The target is an ACT domain-containing protein: MHKDFVLIPDDQPGVMARLGEACGAADISIEGISAFTGQGKGVVHVLVPDAEHALTVLEDAGLDVRAARDVVVVDIADRPGAMGEICRKIADAGINIEQAYLATGGRMVMVVDKVVEARELVGGTD

The starting binder is a nanobody, numbered sequentially along its chain: QVQLVESGGGLVQAGGSLRLSCAASGSDTIFLTMGWYRQAPGKQRELVAAITYGGRTNYADSVKGRFTLSRDNAKNTVYLQMNSLKPEDTAVYYCNVDVEYQYWGQGTQVTVSS

All structures and binding outcomes described here are computed predictions, not measurements.

What does E100D do? In the binder's CDR3 loop, Glu100 rests against the target's Val6 and forms a salt bridge with its Arg69.

Prediction: The replacement is expected to hurt, so the starting design remains the baseline. The mutant has no reliable modelled pose. Aspartate keeps the charge but is a carbon shorter, and may not reach the same partners.

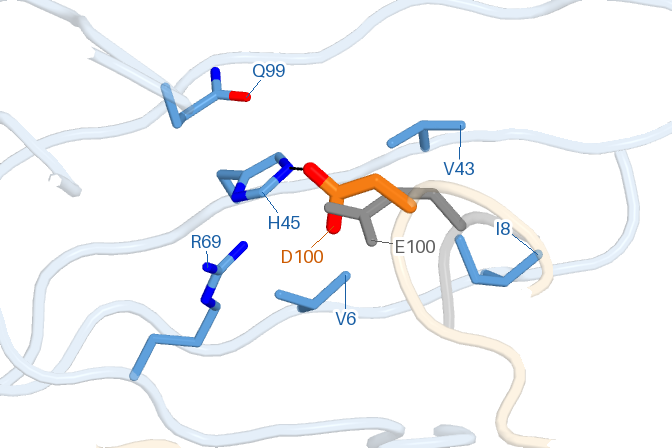
E100D, with the old side chain in gray, the new one in orange, and target residues including Val6 and Arg69 in blue. Each close-up shows one of several predicted models, with close polar atoms joined by dashes; a bond that most other predictions lack is treated as absent in the text.

What about L32V, in CDR1? Leu32 touches target Leu55, Val65, Arg66 and Ala67, and its backbone hydrogen-bonds to that of Arg66.

Prediction: The modelled interface improves, and L32V joins the baseline. Val32 keeps the backbone bond and the contact with Val65 and Arg66, but gives up Leu55 and Ala67. Lost packing does not explain a gain; perhaps valine's preference for extended backbones suits pairing with the target's strand.

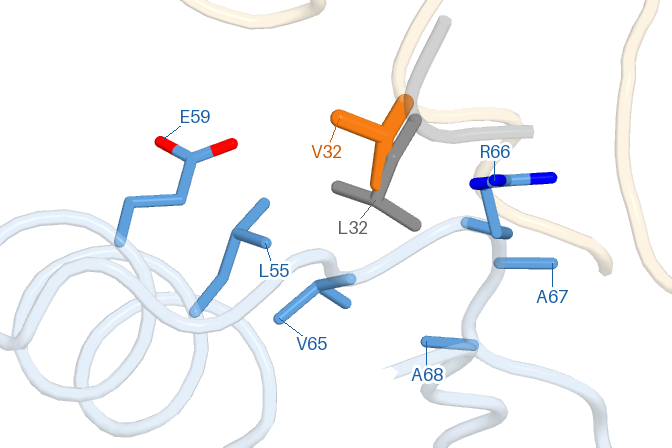
L32V beside target Leu55, Val65, Arg66 and Ala67.

How do T29S, V32L and D98N fare together? In CDR1, Thr29 lies against target Arg69, and Val32 against Val65 and Arg66. In CDR3, Asp98 forms a salt bridge with Arg66.

Prediction: This is a predicted loss, and the baseline stands. Ser29 still meets Arg69 and Leu32 regains Leu55, but neutral Asn98 trades the salt bridge for a backbone hydrogen bond. Binder Ile30 also loses its packing against target Ala68. The missing charge may matter, though no replacement can be blamed alone.

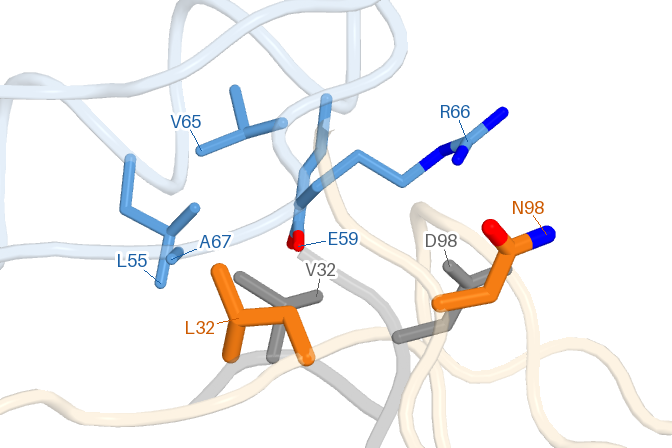
V32L and D98N, with target Leu55, Val65 and Arg66.

What happens with D28Y? CDR1's Asp28 makes a backbone hydrogen bond to target Lys3 and sits against Asp70, another negative charge.

Prediction: The predicted effect is positive, and Tyr28 is carried forward. It settles on target Val6, Ala67 and Arg69, while binder Thr29 gains hydrogen bonds to Lys3 and the Ala68 backbone. Relief of charge repulsion and the new packing plausibly outweigh the cost in CDR3, where Val99 and Glu100 leave target Val6 and the salt bridge to Arg69 breaks.

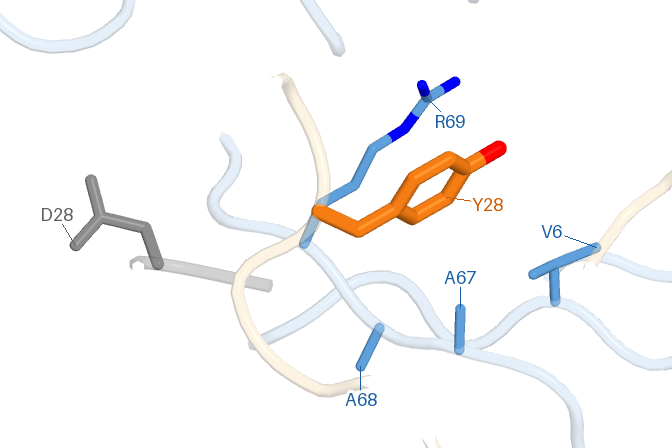
D28Y near target Val6, Ala67 and Arg69, with the old binder laid onto the new pose.

What follows from combining S27Q, Y28N and D98Q? CDR1's Ser27 only grazes target Arg69 and Glu98, Tyr28 covers Val6, Ala67 and Arg69, and binder Asp98 pairs with Arg66.

Prediction: The modelled interface deteriorates sharply, and the mutant is dropped. Asn28 moves to target Asp70 and Val115, Gln27 and Gln98 make only glancing contact, and Thr29 loses its hydrogen bonds. New contacts, including Glu100's restored salt bridge, apparently cannot offset a rearranged CDR1 and the lost charge pair at Arg66.

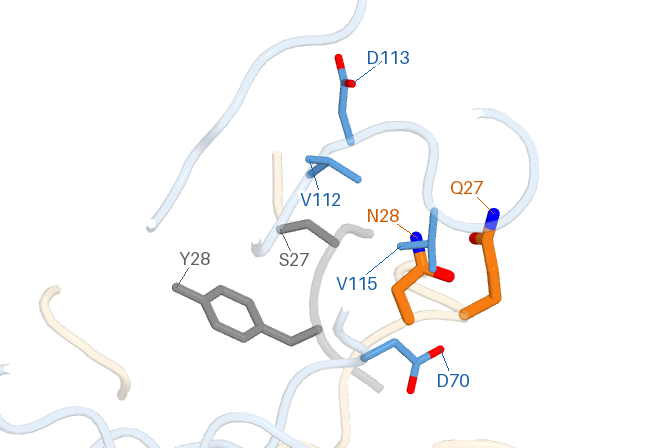
Y28N and S27Q near target Asp70 and Val115, with the old binder overlaid on the new pose.

And D98E on its own? The binder's Asp98 holds the salt bridge to target Arg66.

Prediction: The predicted effect is neutral, and Asp98 stays. Glu98 in the binder preserves the bridge and adds packing against Arg66, suggesting that charge matters more here than length.

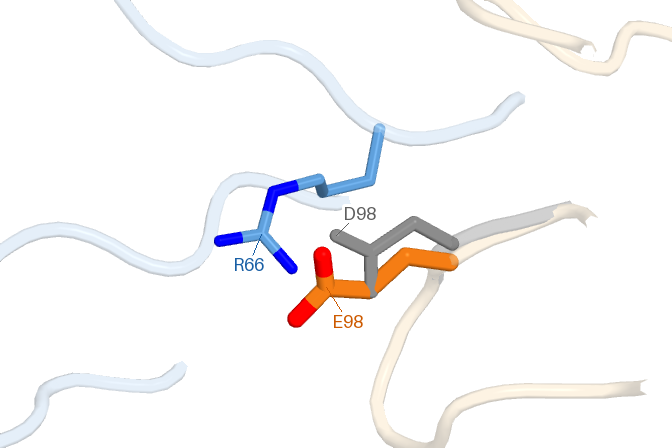
D98E next to target Arg66.

What does V99D do next door? CDR3's Val99 touches target Ala67 and makes a backbone hydrogen bond to Arg66.

Prediction: The result is a large predicted loss, so Val99 remains. The mutant cannot be placed on the target with confidence. A likely cause is the cost of stripping water from a carboxylate where a nonpolar side chain sat.

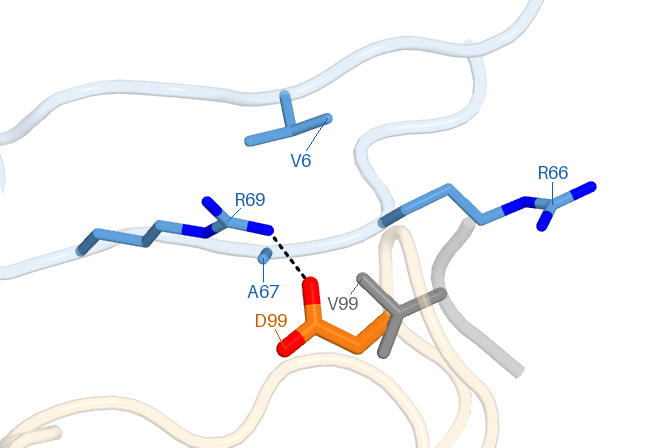
V99D with target Val6, Arg66, Ala67 and Arg69.

How does Y28H, one ring for another, compare? Binder Tyr28 lies across target Val6, Ala67 and Arg69.

Prediction: Histidine is expected to hurt and is not kept. Like asparagine, it shifts to target Asp70 and Val115, hydrogen-bonding to Asp70. Binder Thr29 loses its bonds to Lys3 and Ala68, although Glu100 recovers its bridge to Arg69. The smaller, more polar ring may draw the loop into a less favorable arrangement.

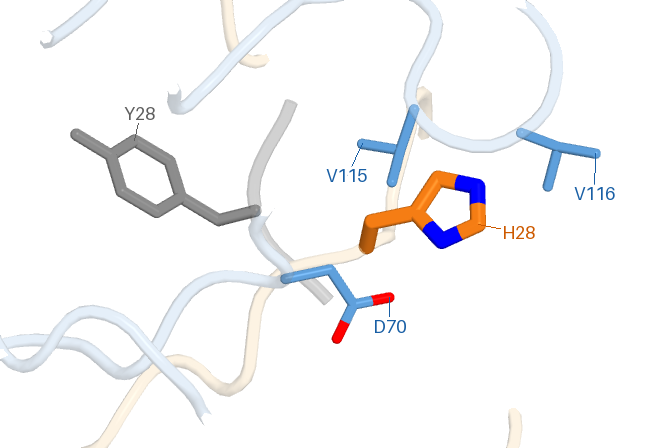
Y28H near target Asp70 and Val115, with the old binder superimposed on the new pose.

What comes of E100F? In the current baseline, binder Glu100 merely brushes target Ile8.

Prediction: The modelled interface is about as good as before, and Glu100 is retained. Phe100 reaches a nonpolar patch of target Val6, Ile8 and Val43, and CDR1 gains hydrogen bonds to Ala68 and Arg69. The contacts do not explain why this brings no benefit.

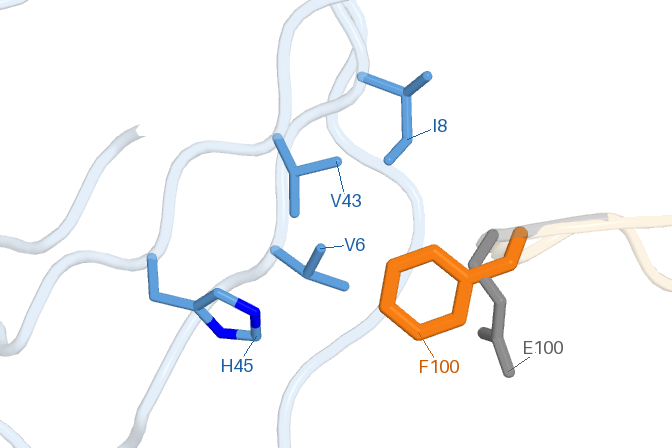
E100F among target Val6, Ile8, Val43 and His45.

What about Y28L? This puts an aliphatic side chain in place of the binder ring that contacts target Val6, Ala67 and Arg69.

Prediction: The predicted effect is negative, leaving the baseline unchanged. Leu28 makes only a backbone hydrogen bond to target Lys3, and Thr29 again loses its bonds. Binder Val99 returns to Val6, but hydrophobicity alone seems insufficient to hold residue 28 where tyrosine sits.

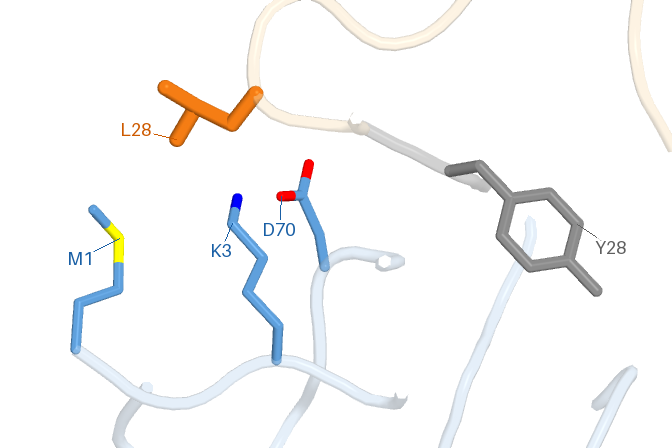
Y28L near target Met1, Lys3 and Asp70, with the old binder laid onto the new pose.

How do T29Y and E100L behave as a pair? Binder Thr29 hydrogen-bonds to target Lys3 and the Ala68 backbone, while Glu100 scarcely reaches Ile8.

Prediction: Together they give a predicted loss, and neither is adopted. Tyr29 keeps the backbone bond and leans on Lys3 and Arg69, but no longer hydrogen-bonds to Lys3. Leu100 only skims the nonpolar patch. The lost bond could be responsible, though the pair does not isolate it.

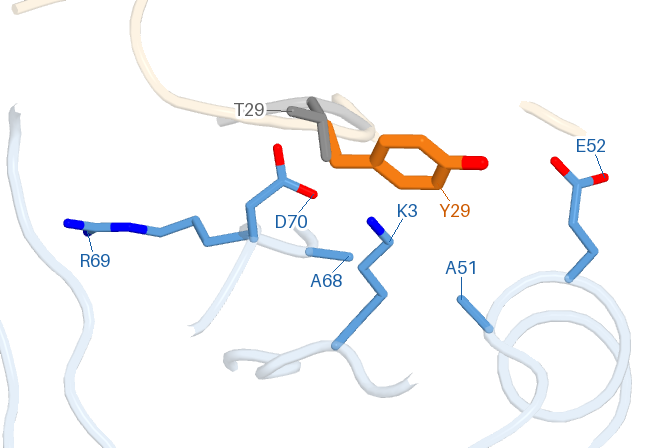
T29Y with target Lys3, Ala68 and Arg69.

What if CDR1 takes Y28M, I30L and F31P at once? Tyr28 covers target Val6, Ala67 and Arg69. Ile30 touches Lys3 and Ala68 and pairs with the Ala68 backbone, and Phe31 lightly contacts Arg66.

Prediction: The combination is expected to hurt badly and is discarded. Met28 retains only Ala67, Leu30 keeps Ala68 but loses Lys3, and Pro31 hardly engages. Besides the thinner packing, proline may strain the backbone between residues 30 and 32, which both pair with the target's strand.

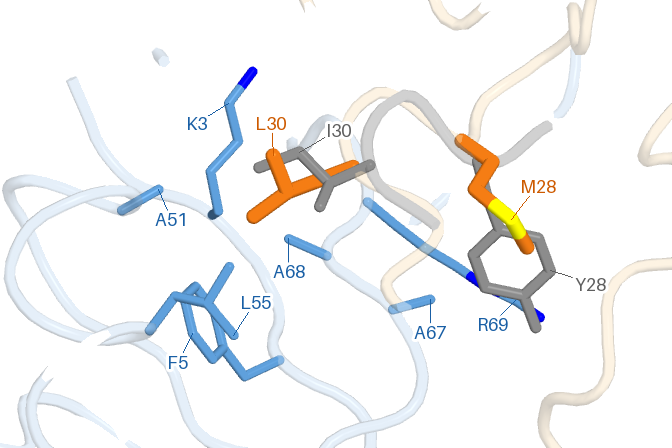
I30L and Y28M beside target Lys3, Ala67, Ala68 and Arg69.

What do G54R and V99I do together? Gly54, in CDR2, has no lasting target contact. Val99 touches target Ala67 and has a backbone hydrogen bond to Arg66.

Prediction: This is a predicted gain, and both enter the baseline. Arg54 lies against Thr56 on a target helix and forms salt bridges with Glu59 and Asp60. Ile99 keeps the backbone bond while contacting Val6, Arg66 and Ala67. Charge complementarity, fuller packing or both could account for the gain.

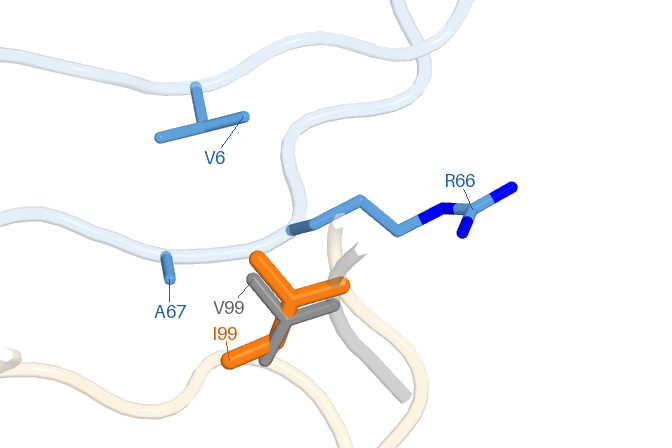
V99I with target Val6, Arg66 and Ala67.

How does this baseline respond to Y28E? Binder Tyr28 now contacts target Val6, Ala67, Ala68 and Arg69, and hydrogen-bonds to Arg69.

Prediction: The modelled interface deteriorates, so tyrosine stays. Glu28 forms a salt bridge with target Lys3 but also lies close to Asp70, while Thr29 loses its hydrogen bonds and Ile30 leaves Lys3. As with the original aspartate, repulsion from Asp70 probably contributes.

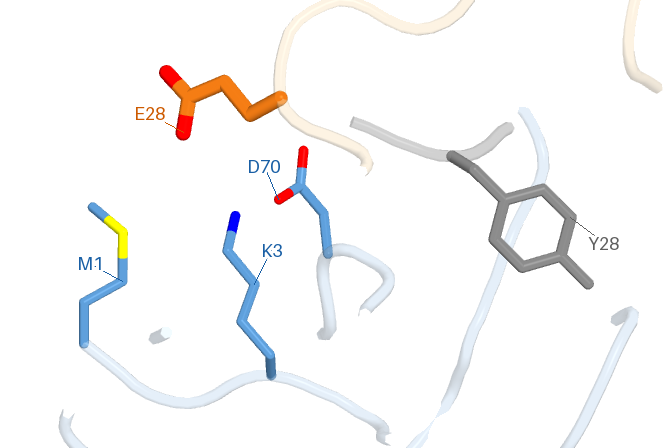
Y28E near target Lys3 and Asp70, with the old binder overlaid on the new pose.

And Y28G? It removes the binder side chain that spans target Val6 and Ala67 through Arg69.

Prediction: Little change is expected, and the baseline keeps Tyr28. Gly28 makes only a backbone hydrogen bond to target Lys3, and Thr29 and Ile30 lose the same contacts as with glutamate. Those losses therefore cannot by themselves explain the other results here. Perhaps glycine lets the loop adjust without having to accommodate an ill-suited side chain.

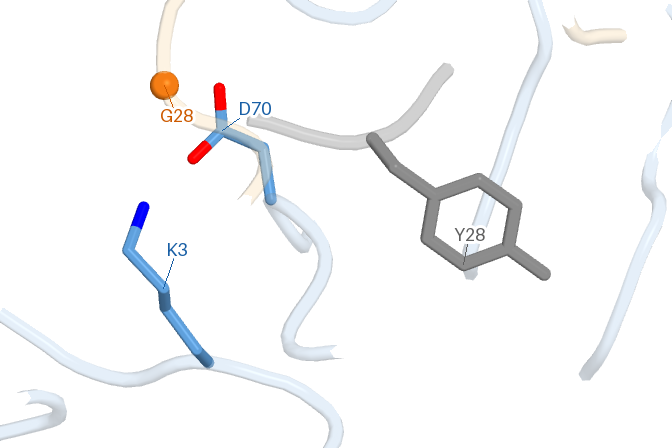
Y28G near target Lys3 and Asp70, with the old binder superimposed on the new pose.

What results from V32L with I99F? Binder Val32 sits against target Val65 and Arg66, and Ile99 against Val6, Arg66 and Ala67. Each has a backbone hydrogen bond to Arg66.

Prediction: The predicted effect is strongly negative, and neither is kept. Leu32 adds Leu55 and Ala67, while Phe99 reaches Arg69 but loses its backbone bond. Binder Tyr28 moves off Val6, Ala67 and Ala68 toward target Asp70 and Asp113. The phenyl ring may crowd it out, though leucine, already less favored at 32, may share the blame.

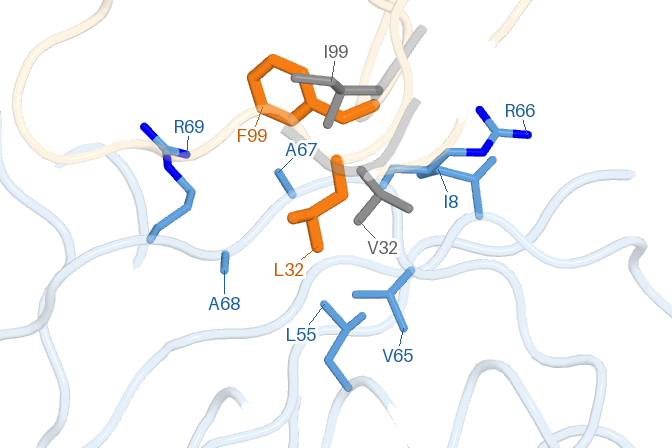
V32L and I99F with target Leu55 and Val65 through Arg69.

What about F31I, R56I and Y101V, one in each binding loop? Phe31 and Arg56 make only faint contact with target Arg66 and Glu59, respectively, and Tyr101 has no stable partner on the target.

Prediction: The set is expected to help and becomes the baseline. Ile31 still only grazes Arg66, and Ile56 and Val101 make no persistent contact. Elsewhere, binder Glu100 settles against target Val6 and Val43 and Thr29 adds a hydrogen bond to the Ala68 backbone, while Tyr28 and Ile30 shed some packing. The benefit may be indirect, through loop shape, and cannot be assigned to one replacement.

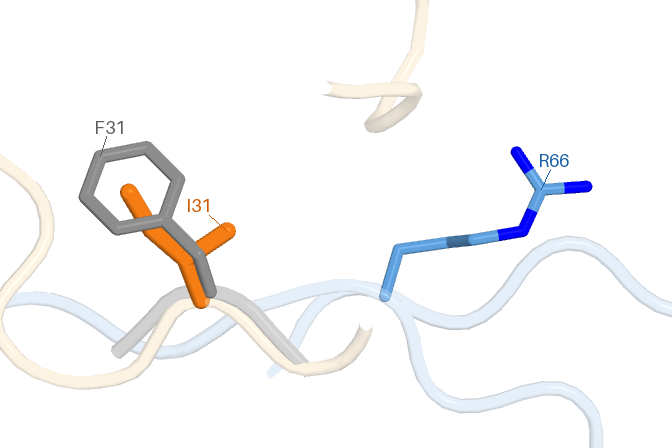
F31I beside target Arg66.

How does Y28L fare in this setting? Binder Tyr28 now rests on target Ala67 and Arg69 and hydrogen-bonds to the latter.

Prediction: Leucine brings a predicted loss and is set aside. It touches only Arg69 and has no hydroxyl to offer. Binder Ser27 gains contact with target Asp70, but Thr29 loses its added bond to Ala68, and Glu100 loses Val43 and a hydrogen bond to His45. The replacement seems to disturb both CDR1 and CDR3.

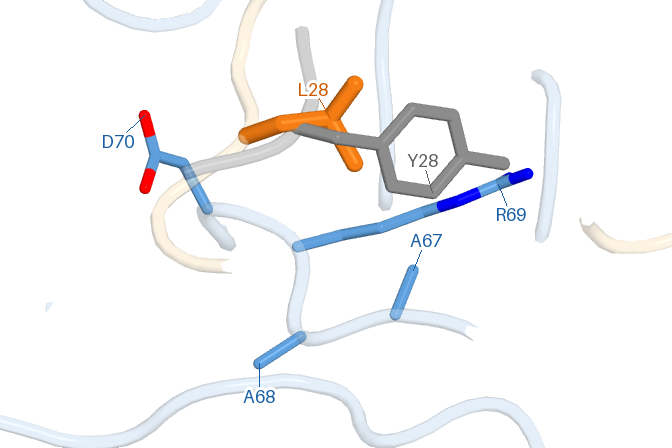
Y28L with target Ala67, Ala68, Arg69 and Asp70.

The best design overall carries D28Y, F31I, L32V, G54R, R56I, V99I and Y101V, and shows a large predicted gain over the start, with a confidently modelled interface: QVQLVESGGGLVQAGGSLRLSCAASGSYTIIVTMGWYRQAPGKQRELVAAITYRGITNYADSVKGRFTLSRDNAKNTVYLQMNSLKPEDTAVYYCNVDIEVQYWGQGTQVTVSS

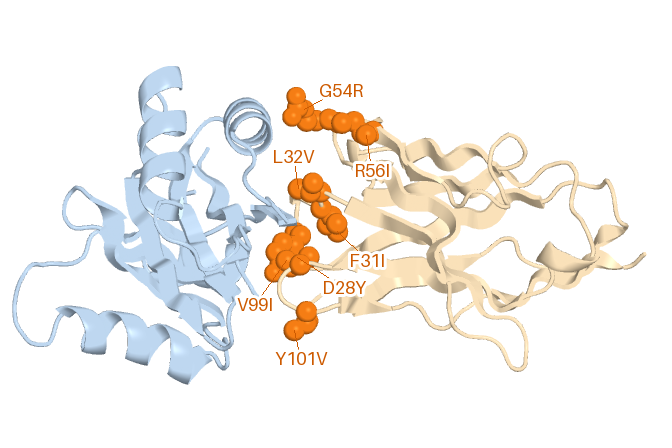
The final complex, with the target in pale blue, the binder in pale orange, and side chains that differ from the start as orange spheres.

What, then, does this target want from a binder? The predictions favor a CDR1 whose backbone, at residues 29, 30 and 32, pairs with the target strand at Arg66 and Ala68. Thr29 adds a hydrogen bond to target Lys3, Ile30 packs against Ala68, and valine is preferred to leucine at 32. At binder position 28, tyrosine lying on Ala67 and Arg69 is favored, though glycine does about as well.

In CDR3, the predictions favor an acid of either length at 98, facing target Arg66, and a branched nonpolar residue at 99. Position 100 accepts glutamate or phenylalanine near target Val6 and Val43. In CDR2, Tyr53 meets Glu52 and Leu55 on the target helix, and Arg54 complements Glu59 and Asp60, although its predicted benefit appears only together with Ile99.

On the binder, the predictions argue against acids, histidine or leucine at 28, against aspartate at 99 and, at least in the starting design, against aspartate at 100. Proline at 31, a neutral amide at 98 and phenylalanine at 99 are also suspect, but each appears only alongside other replacements.